Side-chain changes in a minibinder against a fungal lipocalin-like protein

The target is a lipocalin-like domain-containing protein from Pezizomycotina, with the sequence: MSVEEFREKILGAWQLLSYRAEPVNGDEPIYPFTKNAQGIVIYSYDGYLSAQLMAPGRVPFHTSDRLAGTEKELADGLRTYMAYSGKFSVYRGLDGHPRLLHGMQVSSFPNWIGDTQERVAKIEGDILILSPADPVSLAGKIVRPVLQLRKL

The starting design is a minibinder of 66 residues: SEEEADAQRFRNNAKYAIRKAKAEGKMTNAQILAMMIVKLARTAIVNGLSPETIQELLEFLKREVA

Predicted complex (target, then binder):
């Protein structure tokens, strides 16, 4: 698939079907937000992406003041939600293959703010498979996270 | 400017990434710099950074890793 064709096909909104992390050592997959993770990923025509993922069954705070949760409510809230937004780019790598970059201008995880991460992405019909190009640390293991999404 | 904001976000992240890598003690300064050069290239591509800004950020990385 050409870079231009890939850029055209990735545009729009994608619904998360699964979020799993495959340990590089061959251990059983981890499901950070359970097997029933929910999410939406959007690639806009004007060159921005927004990704939001969450675990199911998140518990409402005891208060309507979103800044007045208990320490446990705030911590559980962050453990069960992941979001970032910024610019994306699809370009031709030196190997001739399409490359996908995610710029992170805003992020629920502060350590990602100002980072630009490369993704391996594959589109087959209305299915997008999305993973980081580089393995990551998650729950004390080195893993390759994999998102499976369906076009909305 | 948007380019200045992009550069500043990169500098902030780079300081964190370099400090973390040095603290872990698993990489030489040359390896840390090589890793950061990859991150700079990604930032330059996604944000369309000018050659002048890329040069300034490269010099910044060399100083931070040293």
């Amino acid at each position: 698939m050409s870079v231009e064709e890939f850029r055209e096909k990735i545009l729009g909104a994608w619904q998360l079907l699964s979020y799993r992390a495959e340990p590089v050592n061959g251990d059983e997959p981890i499901y950070p937000f359970t097997k029933n993770a929910q999410g939406i990923v959007i690639y806009s025509y004007d060159g921005y992406l927004s990704a939001q993922l969450m675990a199911p069954g998140r518990v409402p705070f005891h208060t309507s003041d979103r800044l007045a949760g208990t320490e446990k409510e705030l911590a559980d809230g962050l453990r069960t939600y992941m979001a970032y937004s910024g610019k994306f780019s699809v370009y031709r790598g030196l190997d001739g293959h399409p490359r996908l970059l995610h710029g992170m201008q805003v992020s629920s995880f502060p350590n990602w703010i100002g980072d630009t991460q490369e993704r391996v992405a594959k589109i087959e019909g209305d299915i997008l498979i999305l993973s980081p190009a580089d393995p990551v640390s998650l729950a004390g293991k080195i893993v390759r996270p994999v998102l499976q999404l369906r076009k909305l | 400017s948007e380019e200045e904001a992009d550069a500043q976000r990169f500098r902030n992240n780079a300081k964190y990434a370099i400090r973390k890598a040095k603290a872990e003690g698993k990489m030489t300064n040359a390896q840390i710099l090589a890793m950061m050069i990859v991150k700079l290239a990604r930032t330059a591509i996604v944000n369309g950074l000018s050659p002048e800004t890329i040069q300034e950020l490269l010099e910044f990385l060399k100083r931070e890793v040293a």

The site lies mainly on the target's β-strands and includes Lys87 to Ser89, Leu101, Gly103 to Gln105 and Gly114 to Glu118, with Asn111 on a nearby helix. The binder faces it with its first and second helices. All structures and outcomes described here are computed, so each shift in binding is a prediction and not a measurement. Each variant is made from, and compared with, the working design, meaning the best design up to that point.

The first variant is Arg9→Thr/Val46→Tyr. In the starting binder, Arg9 on helix 1 rests against target Gln105, while Val46 on helix 2 sits among target Lys87, Phe88, Leu101, Gly103 and Thr116. If the pair is applied, binding is predicted to fall sharply, and no reliable pose emerges. Tyrosine may be too large for the valine's niche, though the effects of the two changes cannot be separated.

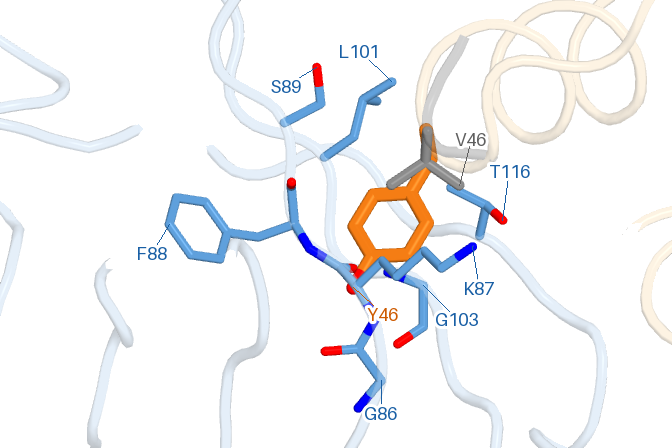
Val46→Tyr overlaid on the earlier pose near target Lys87, Phe88 and Leu101, with the old side chain gray, the new one orange and target residues blue. Each close-up shows one of several predicted models, with close polar atoms joined by dashes; the description keeps to bonds found in a majority of the models.

Phe10→Asp/Ile45→Lys replaces a helix 1 ring that grazes target Gly114 and a helix 2 side chain lying against target Leu101. Given these changes, the expected binding is greatly diminished. The binder cannot be placed with confidence, and either new charge could be responsible.

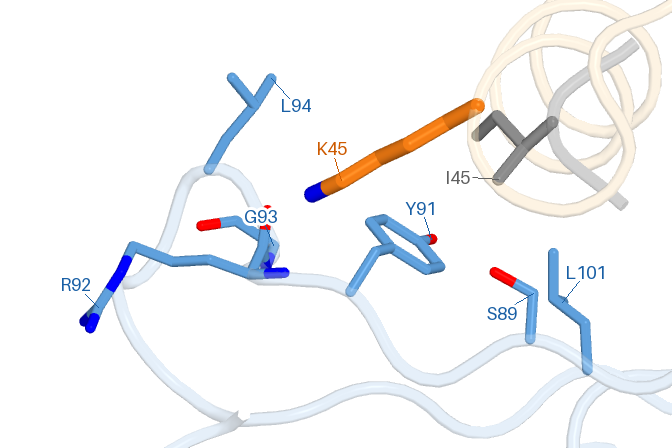
Ile45→Lys overlaid on the earlier pose near target Ser89, Tyr91 and Leu101.

Asn13→Trp alters a helix 1 residue that hydrogen-bonds to the target backbone at Asn111 and Ile113 and touches Gly114 and Asp115. The modeled complex suggests that this tightens binding, and the variant becomes the working design. Tryptophan keeps the bond to Asn111 and lies across target Ile113, Gly114 and Asp115. Glycine leaves the strand's backbone exposed, which probably suits a broad, flat ring.

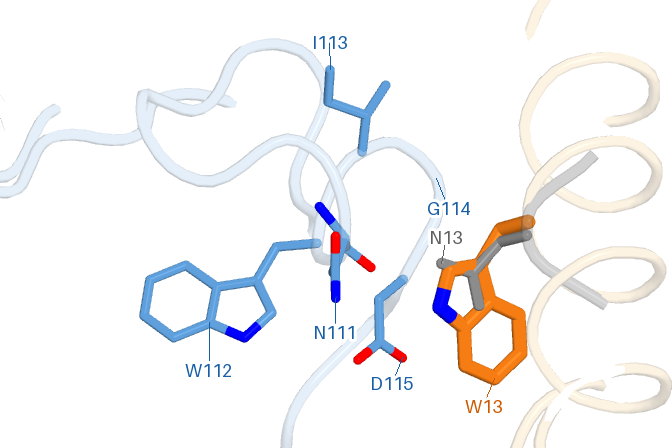
Asn13→Trp beside target Asn111 to Asp115.

Ile45→Glu puts an acid at the binder position that leans on target Leu101. Predicted binding improves, and the change is carried forward. Glutamate still touches Leu101, so the contacts do not explain the gain. Possibly its methylene groups supply enough packing while the carboxylate stays in water.

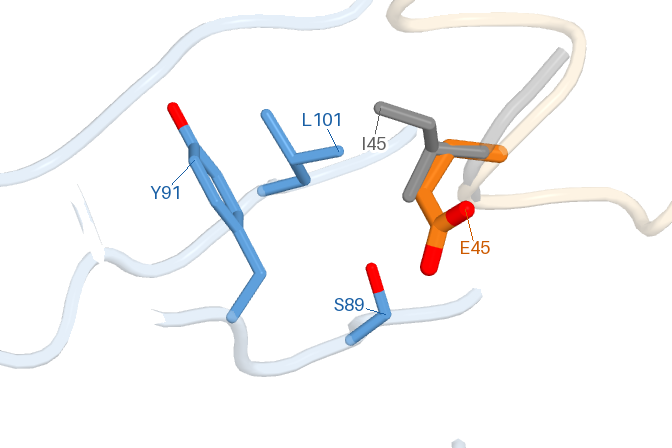
Ile45→Glu with target Ser89, Tyr91 and Leu101.

Tyr16→Gln removes a helix 1 side chain that both rests on target Asn111 and hydrogen-bonds to it. Swapped into the working design, it leaves computed binding about the same and is not kept. Glutamine makes no lasting target contact, suggesting that the tyrosine's contacts contribute little.

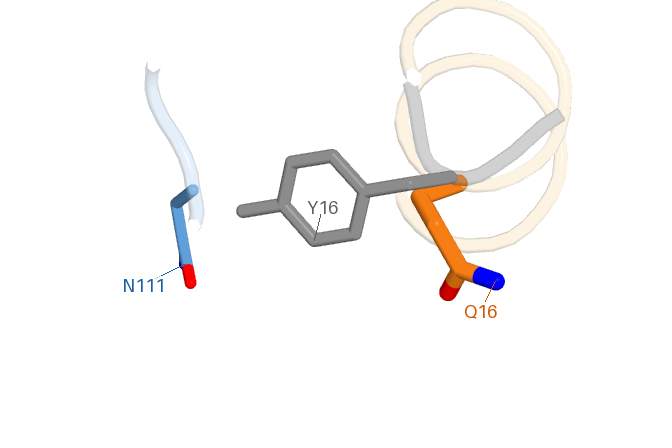
Tyr16→Gln beside target Asn111.

Lys39→Leu, on helix 2, replaces a residue that forms a salt bridge with target Asp115 and a hydrogen bond to the backbone of target Thr116. Its predicted affinity comes out far behind that of the working design. No dependable pose is found. Leucine can make neither interaction, and it probably leaves the aspartate without a compensating charge.

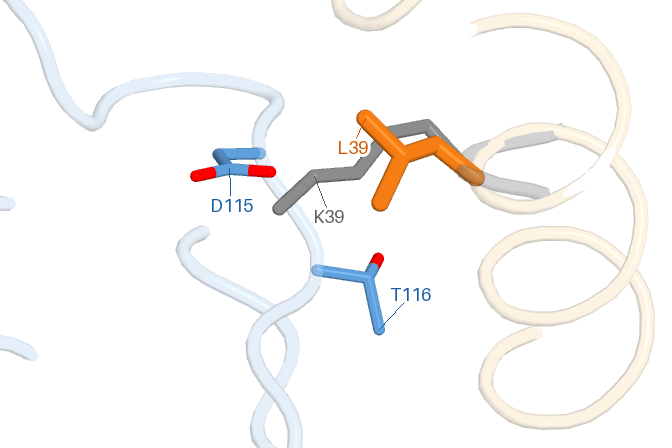
Lys39→Leu overlaid on the earlier pose near target Asp115 and Thr116.

Arg42→Ala truncates a helix 2 side chain that lies along target Leu101 and Thr116 and pairs with target Glu118 and Asp134. If this change is applied, modeled binding drops steeply. The binder shifts, bringing Ala42 against target Tyr91. Its Trp13 leaves target Asn111 and Gly114 for Leu101 and Glu118, and its Arg9 moves from target Gln105 to Gly114. A long, positive side chain at position 42 thus appears to hold the helices in register.

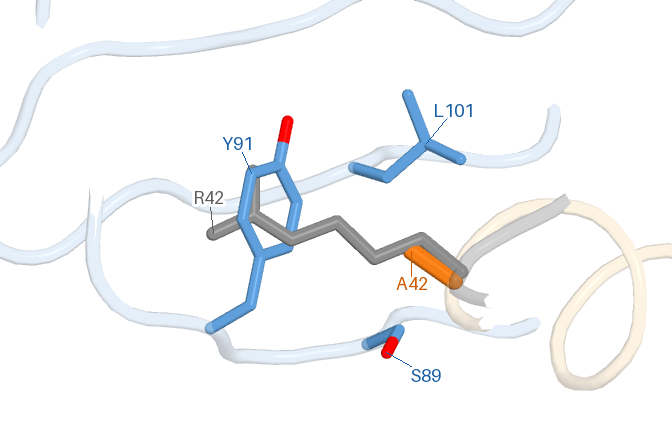
Arg42→Ala, with the old binder overlaid on the new pose, near target Ser89, Tyr91 and Leu101.

Arg9→Gln changes the binder residue resting on target Gln105. Given this change, the expected binding is essentially unaltered, and arginine stays. Glutamine keeps the packing and adds a hydrogen bond to the Gln105 backbone, while binder Lys39 loses its bond to the target backbone. Position 9 does not seem to need a charge.

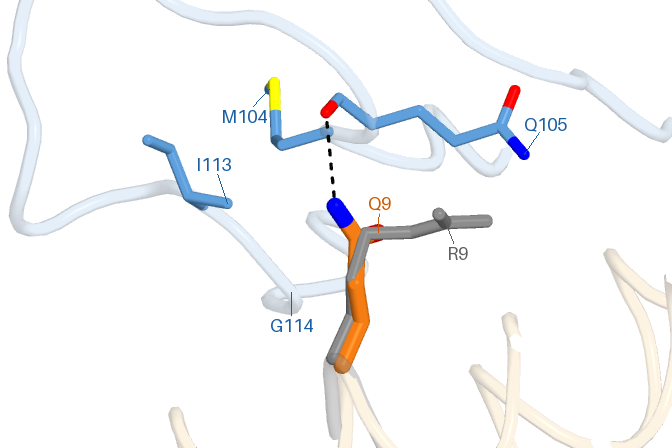
Arg9→Gln with target Met104, Gln105, Ile113 and Gly114.

Thr43→Leu removes a helix 2 hydroxyl at a position that hydrogen-bonds to target Thr116. Modeling suggests that this greatly loosens binding, and it yields no trustworthy pose. The likely cost is the exchange of a small polar partner for a larger, nonpolar one.

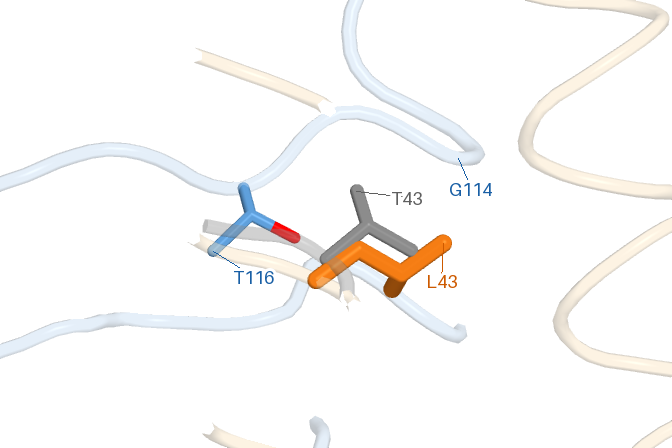
Thr43→Leu overlaid on the earlier pose near target Gly114 and Thr116.

Thr43→Tyr replaces the same partner of target Thr116 with an aromatic residue. For this variant, predicted binding deteriorates, though less severely than with leucine. Tyrosine settles against target Gly114 without the bond to Thr116, and binder Arg42 loses its salt bridge to target Asp134. Both results suggest that the hydroxyl needs to sit close to the helix, where threonine holds it.

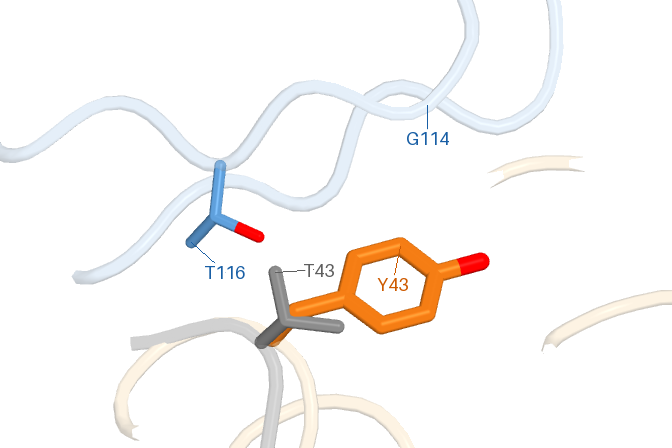
Thr43→Tyr with target Gly114 and Thr116.

Phe10→Ile/Tyr16→Gln alters the binder's light touch on target Gly114 together with its contact to target Asn111. Swapped into the working design, the pair impairs computed binding. Isoleucine still only brushes Gly114, glutamine has no steady partner, and binder Arg42 comes away from target Thr116. Since Tyr16→Gln alone is about neutral, the cost probably comes from Phe10→Ile or from the combination.

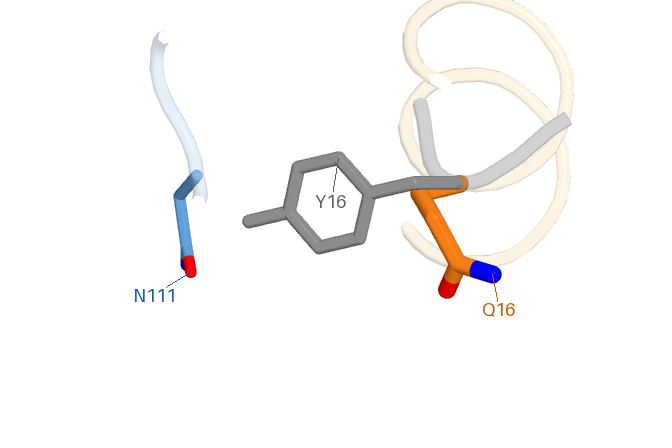
The Tyr16→Gln change of this pair, beside target Asn111.

Glu45→Leu puts a hydrophobic residue back where the binder meets target Leu101. Set against the working design, its predicted affinity comes out behind. Leucine reaches target Tyr91 as well as Leu101, and binder Val46 gains contact with target Ser89, so lost packing is not the explanation. With glutamate ahead of both isoleucine and leucine, the preference may reflect charge or solvation.

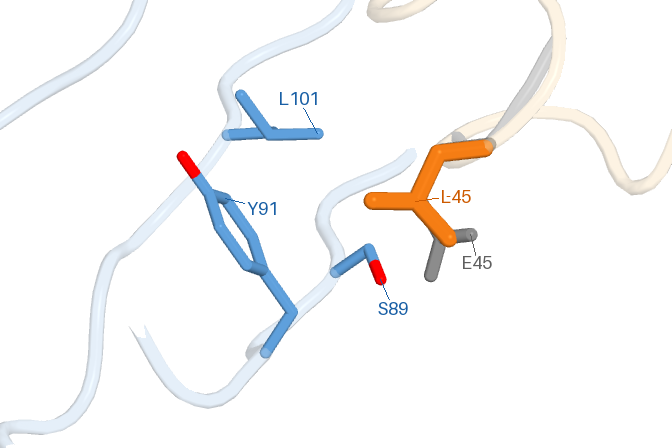
Glu45→Leu with target Ser89, Tyr91 and Leu101.

Glu2→Gln/Lys39→Leu removes a charge from each helix. Binder Glu2 hydrogen-bonds to target Tyr48 and pairs with target Lys87, while binder Lys39 engages target Asp115 and Thr116. If both changes are applied, binding is predicted to go down sharply, with no well-defined pose. Lys39→Leu does as much alone, so the variant says little about Glu2.

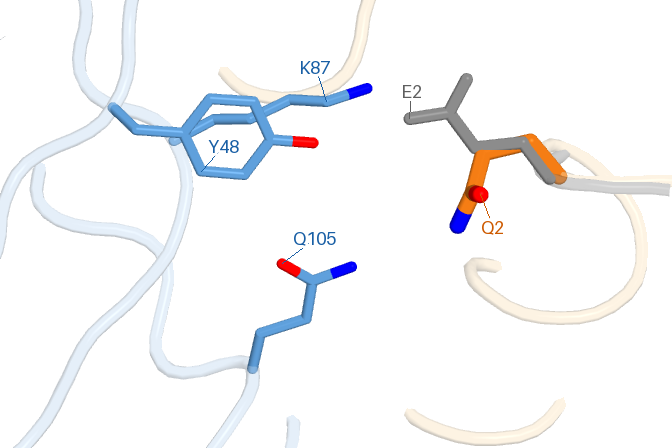
Glu2→Gln overlaid on the earlier pose near target Tyr48, Lys87 and Gln105.

Val46→Met lengthens the binder side chain nestled among target Lys87, Phe88, Leu101 and Thr116. Given this change, the expected binding is much diminished. Methionine reaches target His102 and Gly103 but loses Phe88. The niche probably fits a compact, branched residue better than a long one, which would also agree with the earlier variant containing Val46→Tyr.

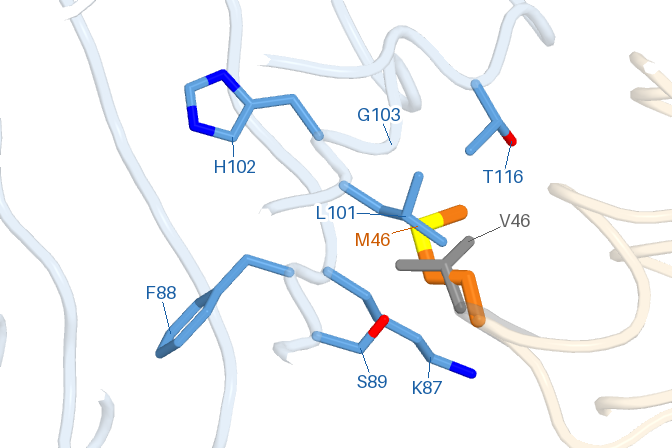
Val46→Met among target Lys87, Phe88, Leu101, His102, Gly103 and Thr116.

Arg9→Phe places a ring where the binder meets target Gln105. Modeling suggests that binding loosens greatly, and the complex has no reliable arrangement. As glutamine is tolerated here, the rigid, nonpolar ring is a likelier cause than the loss of charge.

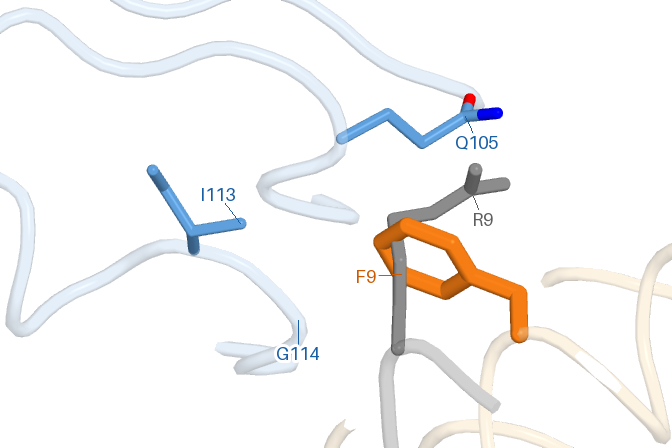
Arg9→Phe overlaid on the earlier pose near target Gln105, Ile113 and Gly114.

Arg11→Lys/Arg42→Lys exchanges two binder arginines. Arg11, on helix 1, has no persistent target contact, whereas Arg42 spans target Leu101 and Thr116 and pairs with Glu118 and Asp134. For this variant, predicted binding improves, and both changes enter the working design. Lys11 likewise stays clear of the target, and Lys42 keeps the packing and the Glu118 salt bridge but not the one to Asp134. That bridge therefore seems dispensable, but the contacts do not explain the gain, and neither change can be credited alone.

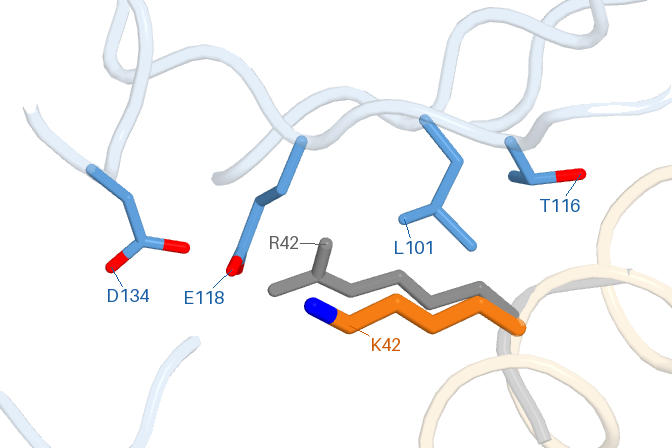
Arg42→Lys with target Leu101, Thr116, Glu118 and Asp134.

Trp13→His shrinks the binder ring that, in the current working design, lies on target Gly114 and Asp115. Swapped in, it impairs computed binding. Histidine keeps those contacts and hydrogen-bonds to target Asp115 and the Asn111 backbone, while binder Lys39 loses its bond to the backbone of target Thr116. Both asparagine and histidine make hydrogen bonds here yet trail tryptophan, so broad surface coverage probably matters more.

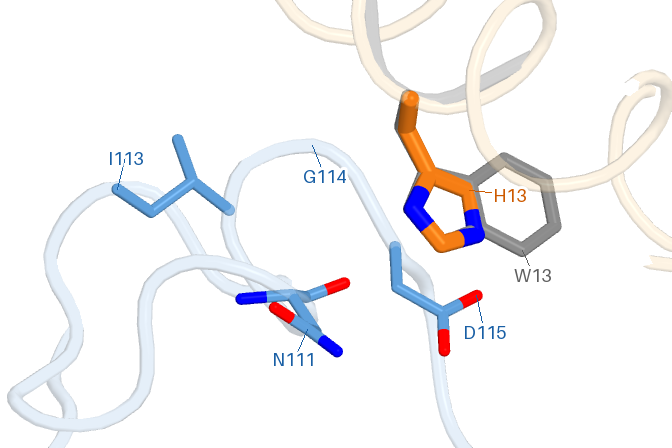
Trp13→His with target Asn111, Ile113, Gly114 and Asp115.

The best design overall carries Arg11→Lys/Asn13→Trp/Arg42→Lys/Ile45→Glu. It is predicted to bind far better than the start, with a confidently modeled interface. Its sequence is: SEEEADAQRFKNWAKYAIRKAKAEGKMTNAQILAMMIVKLAKTAEVNGLSPETIQELLEFLKREVA

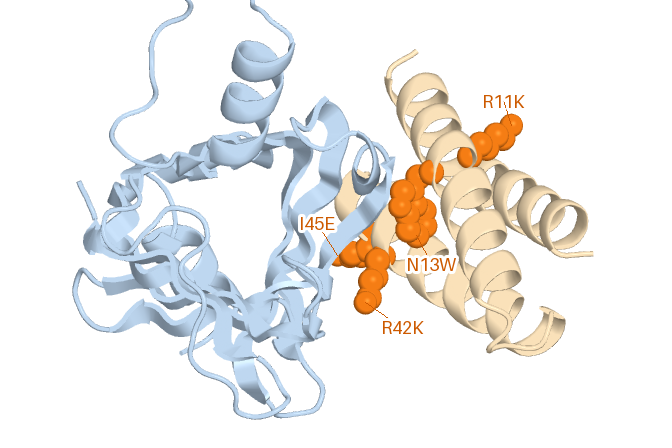
The whole final complex, with the target pale blue, the binder pale orange and side chains that differ from the start as orange spheres.

The predictions favor a binder whose second helix matches the target's strands closely in size and charge. On that helix they favor lysine at 39 opposite target Asp115, a long positive residue at 42 reaching target Glu118, threonine at 43 bonding to target Thr116, and a compact valine at 46 beside target Phe88 and Leu101. At 45, glutamate is preferred to the aliphatic residues tried.

On the first helix, they favor tryptophan at 13 over target Gly114 and Asp115, and a flexible polar residue, arginine or glutamine, at 9. Binder Tyr16 can give way to glutamine alone, but Phe10 is safer retained. Binder Glu2 and Asp6 pair with target Lys87, although neither is tested in isolation. The predictions disfavor leucine at 39, truncation at 42, larger residues at 43 or 46, and phenylalanine at 9, and they give no reason to prefer a side chain merely because it touches more of the target.